A phenylalanine set in a strand is the most distinctive residue of this site, a nonpolar ring in a surface rich in lysines, arginines and acidic side chains. The target is the protein with UniProt accession Q39962, possibly a single domain of it, and the binder is an antibody Fv. All structures and shifts in binding described here come from computation, not experiment.

Target sequence: DPTDGFTEVPLTEDNFVIQKPYDKPLNDRYSYKNGIRRLWVYENDKPFKVGSPTRPRTEIRIKGHDYSSGVWQFEGQVHVPEGTSGVTVMQVFGAVNKATALQLRVYNGDLKSYKSNSVATDIYNKWLRVNVIHKVGKGEITVFINGQQKLVVNDDGPAEHYFKCGVYAAPDGSSNYMESRWKNIKLYKSDNK

Starting design: VH: QVQLVQSGAEVKKPGASVKVSCKASGYTFTDYYYMAWVRQAPGQGLEWMGLIYPSGGSTWYAQKFQGRVTMTRDTSTSTVYMELSSLRSEDTAVYYCARDWSYGYYFDYWGQGTLVTVSS VL: EIVLTQSPDFQSVTPKEKVTITCQASQSIGDYLLWYQQKPDQSPKLLIKYASESFSGVPSRFSGSGSGTDFTLTINSLEAEDAATYYCQQYDSYPDLTFGGGTKVEIK

Computed backbone of the complex, before any changes:
């Protein structure tokens, strides 16, 4: 199991900061009911920051546990409804010369690293368990789907890092409406270096 | 290593203009980072002047500097510029460029500063 | 415009003693407050983000607290290298950012 050898880092609601279109109240793009966080955005929504040319998003930014060393793990279960495409649903944020070290994107029911390496197929309308391990000392990120290792990639150098999940319209085009649902979001830190 | 290297000190007369450069290295210049300009008069605090998004060149200026400040960039040299016109003695300051992380709202790397002295 | 008022303007403090610096906002800014350290002849360095979260590599003696309008930066046991001017900055009104006037800390 990908959590073997890891210690859970407790999270409270204060750790779940929602990045959303700057002109929308929270409940217009986010809900949390019965343990399920629903995050959605439209292609023509405003960016997160005023004046930014970046695409629209509604994402959980895990606050309070930014890291620049060690071995860290994100865990969560994601459900993507059919019709959502061209969207980032999970990220490892931070790199020396770019914003992100990893983006997991959905294209027509396939989960990919950016636009390339397939991680899972036929993902619509079911829950997937996602585990992402970042070994900063090795510059390495490993992705697990339903407990099975699917991808190992290099990060893009040392930075201050954090995890995000939700929906973020991809630069190459997206569906008009984008949604992901997340539950059981957890953060872990390894005792190993 | 991220580095922001600014142009050298300048001496200007009132009414002139100054253009300060800030060359970025160690990261993708056109990625998700704004470049801000912040100045500091001798013995005084920090004053935000504005910012530019290098990828598209969009700018936002503090109201105090509207009409006097112009920020530009050259993506081929990874350089941002700040030009301040109609200089007055109170514009004497150290001018800093600082990288604004578009997702974090904070300045994580600063240039070394450029002293601009305005005297008659 | 959101005005940040820092107190005191200046402190001279014996090594190993606690330093407390306050920043008061003219309106509520939630936890959208940052603290910077600026040593003589150097550019500012980020210490605290989100009012209370330490930036990477910042010594544990630095801590931030507060929300709304009243914020505090604390140095629990002052070291010689902590002699600097400290600035708060708000980003609640991004992109229109403002800084506090600064608090200079010297070693007695």
């Amino acid at each position: 199991d990908p959590t073997d050898g890891f210690t859970e880092v407790p999270l409270t609601e204060d750790n779940f900061v929602i990045q959303k279109p700057y002109d929308k109240p929270l409940n217009d793009r986010y809900s949390y009911k019965n343990g399920i966080r629903r995050l959605w955005v439209y292609e023509n929504d405003k960016p997160f920051k005023v004046g930014s040319p970046t695409r629209p998003r509604t994402e959980i930014r895990i606050k309070g546990h930014d890291y620049s060393s060690g071995v860290w793990q994100f865990e969560g279960q994601v459900h993507v409804p059919e019709g959502t495409s061209g969207v980032t649903v999970m990220q490892v944020f931070g790199a020396v010369n770019k914003a992100t070290a990893l983006q997991l994107r959905v294209y027509n029911g396939d989960l990919k690293s950016y636009k390339s390496n397939s991680v899972a197929t036929d993902i619509y309308n079911k829950w997937l368990r996602v585990n992402v391990i970042h070994k900063v000392g090795k510059g390495e990120i490993t992705v697990f789907i339903n407990g099975q290792q699917k991808l190992v990639v290099n990060d893009d150098g040392p930075a201050e890092h954090y995890f995000k999940c939700g929906v973020y319209a991809a630069p190459d085009g997206s569906s008009n409406y984008m949604e992901s649902r997340w539950k059981n979001i957890k953060l872990y830190k390894s005792d190993n270096k | 290593q991220v580095q922001l290297v600014q142009s050298g000190a300048e001496v200007k007369k009132p009414g002139a203009s100054v253009k300060v450069s800030c060359k970025a290295s160690g990261y993708t210049f056109t990625d998700y980072y704004y470049m801000a300009w912040v100045r500091q008069a001798p013995g005084q605090g920090l004053e935000w002047m504005g910012l530019i998004y290098p990828s598209g060149g969009s700018t936002w200026y503090a109201q105090k500097f509207q009409g006097r400040v112009t920020m530009t960039r050259d993506t081929s040299t990874s350089t941002v510029y700040m030009e301040l016109s109609s200089l007055r003695s109170e514009d004497t300051a150290v001018y800093y460029c600082a990288r604004d992380w578009s997702y974090g709202y904070y300045f994580d790397y600063w240039g070394q500063g450029t002293l601009v002295t305005v005297s008659s | 415009e959101i005005v940040l008022t820092q107190s005191p303007d200046f402190q001279s403090v014996t090594p190993k003693e606690k330093v407390t610096i306050t920043c008061q906002a003219s309106q509520s800014i939630g936890d959208y407050l940052l603290w910077y350290q600026q040593k003589p002849d150097q550019s500012p360095k980020l210490l605290i983000k989100y009012a209370s979260e330490s930036f990477s590599g910042v010594p544990s003696r630095f801590s931030g607290s507060g929300s709304g309008t009243d914020f505090t930066l604390t140095i629990n046991s002052l070291e010689a290298e902590d002699a600097a001017t400290y600035y708060c900055q708000q980003y609640d009104s991004y992109p229109d950012l403002t800084f506090g006037g600064g608090t200079k800390v010297e070693i007695k």

Numbering runs sequentially along each chain and follows no antibody scheme. The starting design, which the model cannot place reliably on the target, is the current lead at the outset.

Design 1, heavy-chain Trp101Tyr + Gly104Asp, leaves predicted binding just as poor. A smaller aromatic ring and a new acid in CDR-H3 yield no trustworthy binding position, and neither is kept.

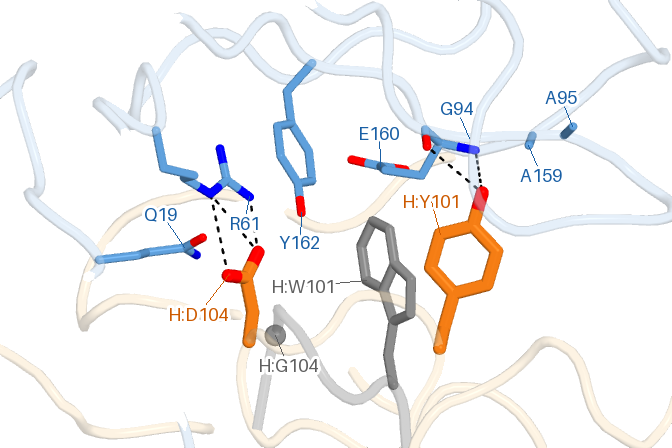
Heavy-chain Trp101Tyr + Gly104Asp is shown with target Arg61, Ala95 and Tyr162, with old side chains gray, new ones orange and target residues blue. Each close-up shows one of several predicted models, with close polar atoms joined by dashes; the text counts only contacts that most of the models share.

Design 2 makes heavy-chain Trp101Tyr + Ser102Tyr + Tyr103Glu, and the predicted effect is neutral. With an acid at 103 and a ring at 102, the antibody's placement remains uncertain, so the current lead stands.

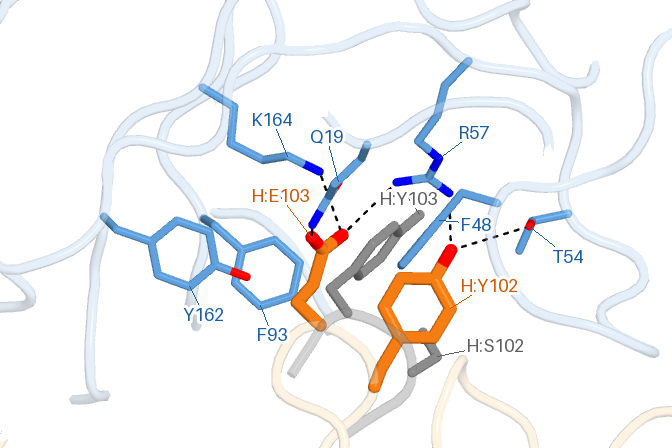
Heavy-chain Tyr103Glu + Ser102Tyr appears with target Phe48, Thr54, Arg57, Phe93 and Lys164.

With heavy-chain Gly104Asp + Tyr105Glu, design 3 is no more likely to bind, by the model. The complex is still ill defined, which suggests that simply adding negative charge to CDR-H3 is not enough.

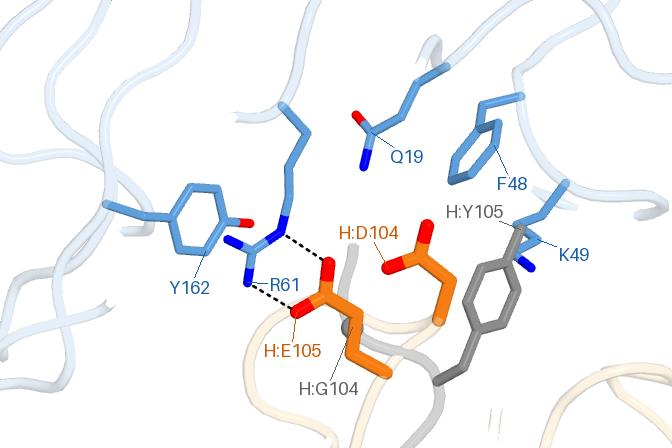
Heavy-chain Gly104Asp + Tyr105Glu is drawn with target Phe48, Lys49, Arg61 and Tyr162.

Design 4 tries light-chain Phe55His, and computed binding stays equally weak. A more polar ring in CDR-L2 gives no dependable contacts to interpret, and the replacement is dropped.

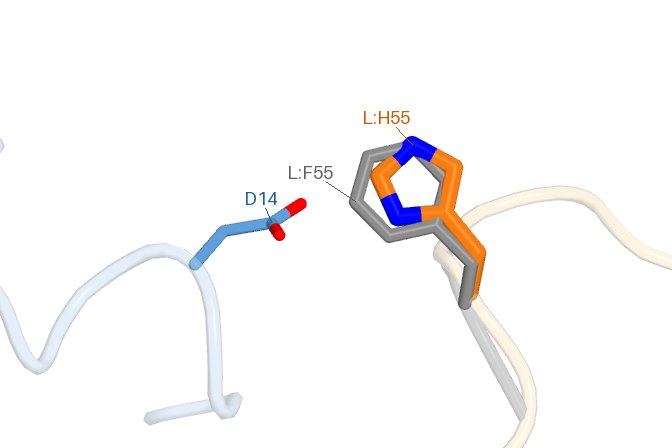
Light-chain Phe55His is shown with target Asp14, with the old binder laid onto the new pose.

In design 5, heavy-chain Trp101Tyr + Tyr103Asp + Gly104Glu, predicted affinity rises sharply. The antibody now has a well-defined position. Heavy-chain Tyr101 rests against target Phe93 and hydrogen-bonds through its backbone to target Lys49. Heavy-chain Asp103 also meets that phenylalanine and forms salt bridges with target Arg57 and Lys164, despite the nearby negative charge of target Glu59. Heavy-chain Glu104 pairs with target Arg61, lies against and hydrogen-bonds to target Tyr162, and offers its backbone to target Lys49.

The acids plausibly match the basic side chains on the target's strands. No single replacement earns the credit, however: heavy-chain Tyr101 brings no gain in designs 1 and 2, and neither do the earlier arrangements of acids. This design becomes the current lead.

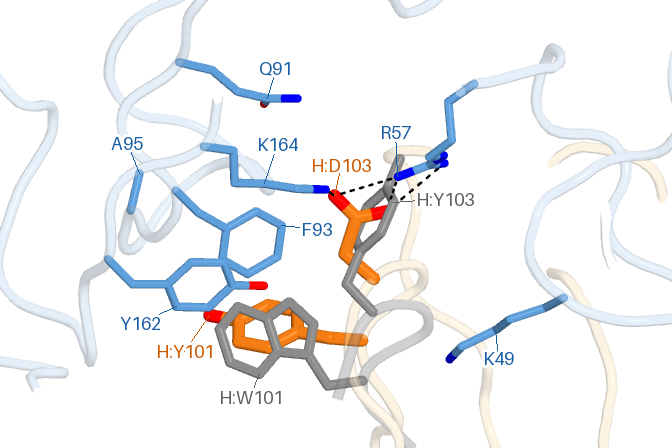
Heavy-chain Tyr103Asp + Trp101Tyr appears with target Lys49, Arg57, Phe93 and Lys164.

Design 6 combines heavy-chain Ser102Thr + Asp103Ile with light-chain Phe55Asp + Tyr94Asp, and the predicted effect is strongly negative. The model can no longer settle the antibody in place. Isoleucine cannot make the salt bridges of heavy-chain Asp103, and threonine alters a residue whose backbone bonds to target Lys49. The light chain loses rings that lie against target Glu160 and Lys49, and an acid at 55 might repel that glutamate. Any of these could contribute, and none is kept.

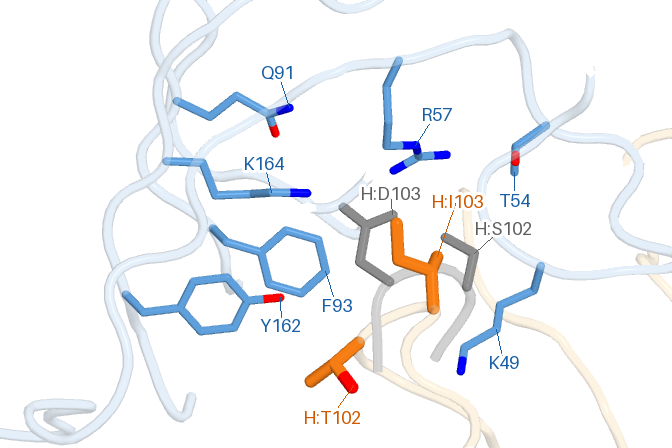
Heavy-chain Asp103Ile + Ser102Thr is drawn with target Lys49, Thr54, Arg57 and Lys164.

For design 7, heavy-chain Tyr27Thr + Thr28His + Tyr33Gln + Asp103Leu, computed binding goes down steeply. Again no reliable complex emerges. In the current lead, heavy-chain Tyr27 and Thr28 hold target Asn97, while heavy-chain Tyr33 hydrogen-bonds to the backbone of target Lys98 and Ala99. Losing the acid at heavy-chain 103 is common to designs 6 and 7, making it a suspect, but the CDR-H1 replacements may matter too. Design 5 stays in front.

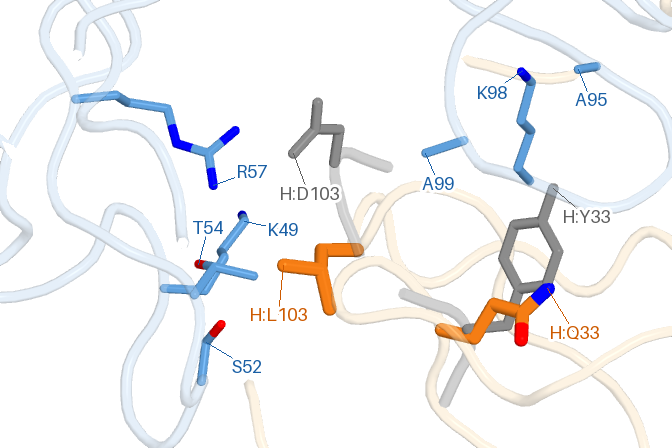
Heavy-chain Asp103Leu + Tyr33Gln is shown with target Lys49, Arg57, Lys98 and Ala99.

Design 8, heavy-chain Asp100Gly + Ser102Tyr + Tyr105Gly + Tyr106Trp + Tyr109Leu, is more likely to bind, by the model. Heavy-chain Tyr102 trades the serine's backbone bond with target Lys49 for contact with target Pro53 and Thr54. Target Lys49 also loses its salt bridge to heavy-chain Asp100, its contact with heavy-chain Tyr105, and its bonds to the backbone of heavy-chain Tyr101 and Glu104. Target Phe48 now meets heavy-chain Asp103 in place of Tyr105. The new tryptophan only grazes target Arg61, and the glycines and leucine make no lasting contact.

Aromatic rings sit well on proline, and the glycines may let the loop adjust, though these effects cannot be separated. All five replacements pass into the current lead.

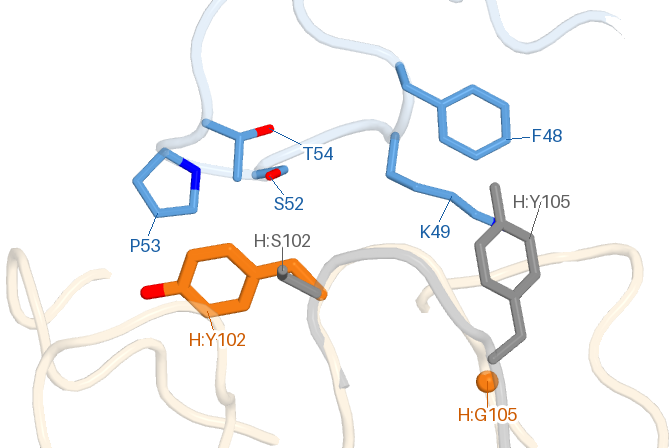
Heavy-chain Ser102Tyr + Tyr105Gly appears with target Phe48, Lys49, Pro53 and Thr54.

Heavy-chain Tyr27Glu + Tyr101Ile, design 9, leaves predicted affinity about level. The glutamate still touches target Asn97, and the isoleucine still covers target Phe93, though without the tyrosine's contacts to target Ala95 and Ala99. Heavy-chain Thr28 loses its bonds to target Asn97, while heavy-chain Tyr32, Tyr33 and Arg99 gain hydrogen bonds that may compensate. The current lead is unchanged.

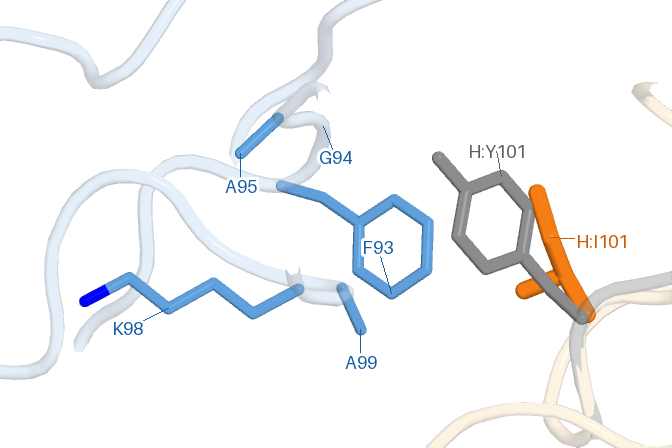
Heavy-chain Tyr101Ile is drawn with target Phe93, Ala95 and Ala99.

Design 10 joins heavy-chain Tyr33Trp + Phe107Met to light-chain Ser56Arg + Ser93Tyr, with little change in computed binding. The tryptophan lies along target Lys98 and Ala99 but gives up the tyrosine's bond to the target backbone. The arginine exchanges the serine's side-chain hydrogen bonds for packing against target Ser68, Ala159 and Glu160, keeping a backbone bond to the last. The other new residues have no stable target partner. The trades appear to balance, and design 8 remains the current lead.

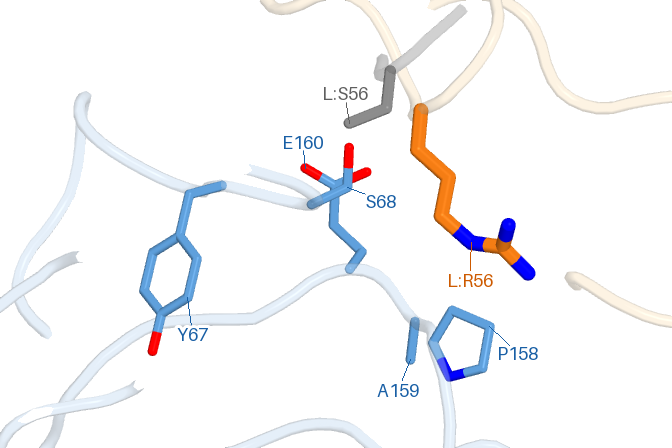
Light-chain Ser56Arg is shown with target Ser68, Ala159 and Glu160.

In design 11, heavy-chain Glu104Asp + Gly105Tyr is expected neither to help nor to hurt appreciably. The shorter acid no longer reaches target Arg61 or Tyr162. Instead its backbone bonds to target Lys49, on which the restored tyrosine also leans. These and new CDR-H2 contacts with target Gly51 and Pro53 may offset the loss. The pair is not carried forward.

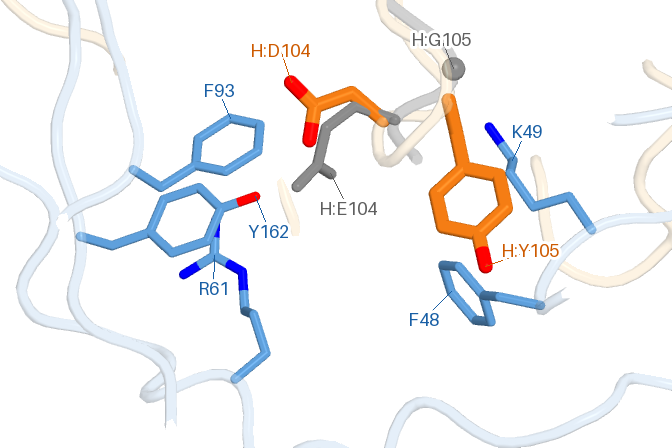
Heavy-chain Glu104Asp + Gly105Tyr appears with target Lys49, Arg61 and Tyr162.

Design 12 carries heavy-chain Tyr33Trp + Phe107Met + Leu109Tyr with light-chain Ser56Arg, and predicted affinity rises. Where heavy-chain Tyr33 engages only target Lys98, the broader tryptophan spans target Asn97, Lys98 and Ala99 and hydrogen-bonds to the asparagine's backbone. Light-chain Arg56 sits as in design 10. Heavy-chain Arg99 gains a bond to the backbone of target Val96, and heavy-chain Asp103 picks up target Lys49 and Ser52 while releasing target Lys164.

Compared with design 10, this design has tyrosine at heavy-chain 109 and serine at light-chain 93. Neither position holds the target, so direct contacts do not explain the different outcome. It becomes the current lead.

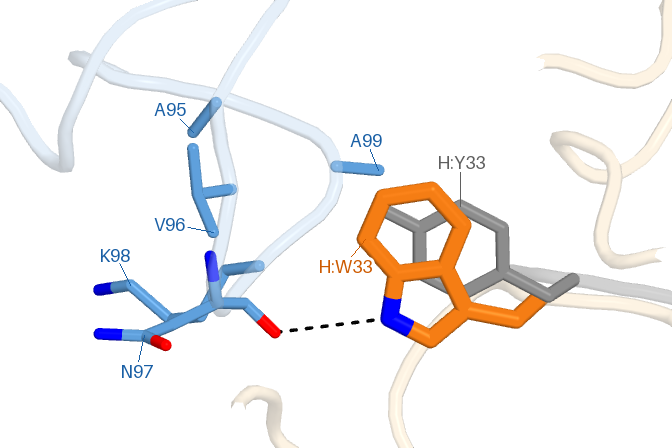
Heavy-chain Tyr33Trp is drawn with the target loop from Ala95 to Ala99.

Design 13 adds light-chain Ser93Tyr alone, and the predicted effect is roughly neutral. Neither side chain engages the target consistently, and the replacement is not kept. Since this sequence differs from design 10 only at heavy-chain 109, the result hints that tyrosine there helps indirectly, perhaps by supporting CDR-H3.

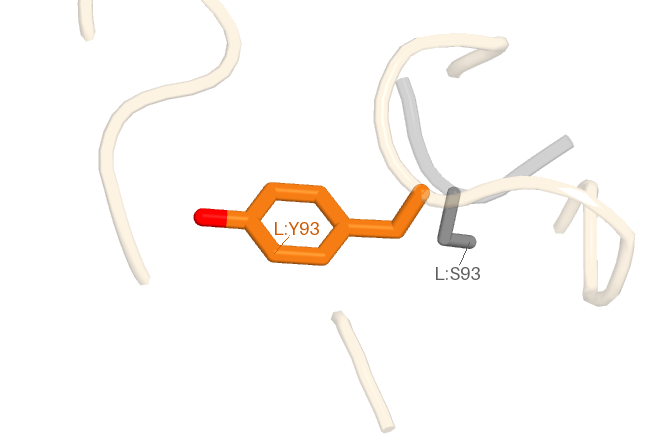
Light-chain Ser93Tyr is shown with no target residue near enough to draw.

With heavy-chain Asp103Tyr, design 14 is less likely to bind, by the model. The tyrosine preserves contact with target Phe48 and Lys49 and hydrogen bonds to target Ser52 and Thr54, but the salt bridge to target Arg57 disappears. Elsewhere, CDR-H1 gains bonds to target Ala99 and Tyr168, while heavy-chain Trp33 no longer rests on target Asn97. The missing charge is the likeliest cause, consistent with the isoleucine and leucine results, and the aspartate stays.

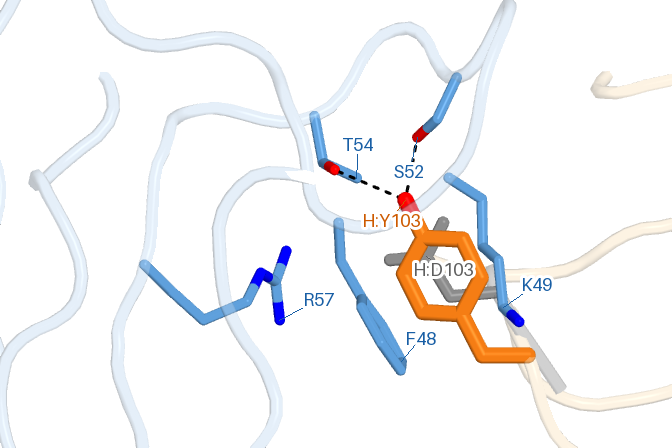
Heavy-chain Asp103Tyr appears with target Phe48, Lys49, Ser52, Thr54 and Arg57.

The best overall is design 12, which accumulates the replacements of designs 5, 8 and 12. Its interface is confidently modelled, and its predicted binding is far better than that of the start.

Final design: VH: QVQLVQSGAEVKKPGASVKVSCKASGYTFTDYWYMAWVRQAPGQGLEWMGLIYPSGGSTWYAQKFQGRVTMTRDTSTSTVYMELSSLRSEDTAVYYCARGYYDEGWMDYWGQGTLVTVSS VL: EIVLTQSPDFQSVTPKEKVTITCQASQSIGDYLLWYQQKPDQSPKLLIKYASESFRGVPSRFSGSGSGTDFTLTINSLEAEDAATYYCQQYDSYPDLTFGGGTKVEIK

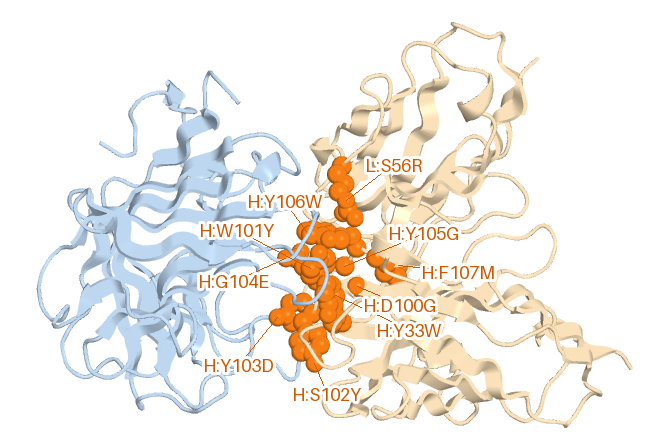
The whole final complex is shown with the target pale blue, the binder pale orange and side chains that differ from the start as orange spheres.

The predictions favor, most clearly, an aspartate at heavy-chain 103 facing target Arg57. Around it they favor a nonpolar surface at heavy-chain 101 against target Phe93, a tyrosine at heavy-chain 102 over target Pro53, and an acid at heavy-chain 104, where the final glutamate bonds to target Tyr162. These preferences rest on combined replacements and allow some latitude, since heavy-chain Ile101 and Asp104 are each tolerated alongside another change.

Further out, the modelled interface holds the target loop from Val96 to Ala99 through backbone hydrogen bonds from heavy-chain Thr28 and Arg99 and a large aromatic at heavy-chain 33. Light-chain Phe55 and Arg56 cover target Glu160, while light-chain Asp31 and Lys49 pair with target Lys63 and Asp66, respectively. The predictions argue against an uncharged side chain at heavy-chain 103, even one that keeps the hydrogen bonds, and against adding acids without regard to where they point.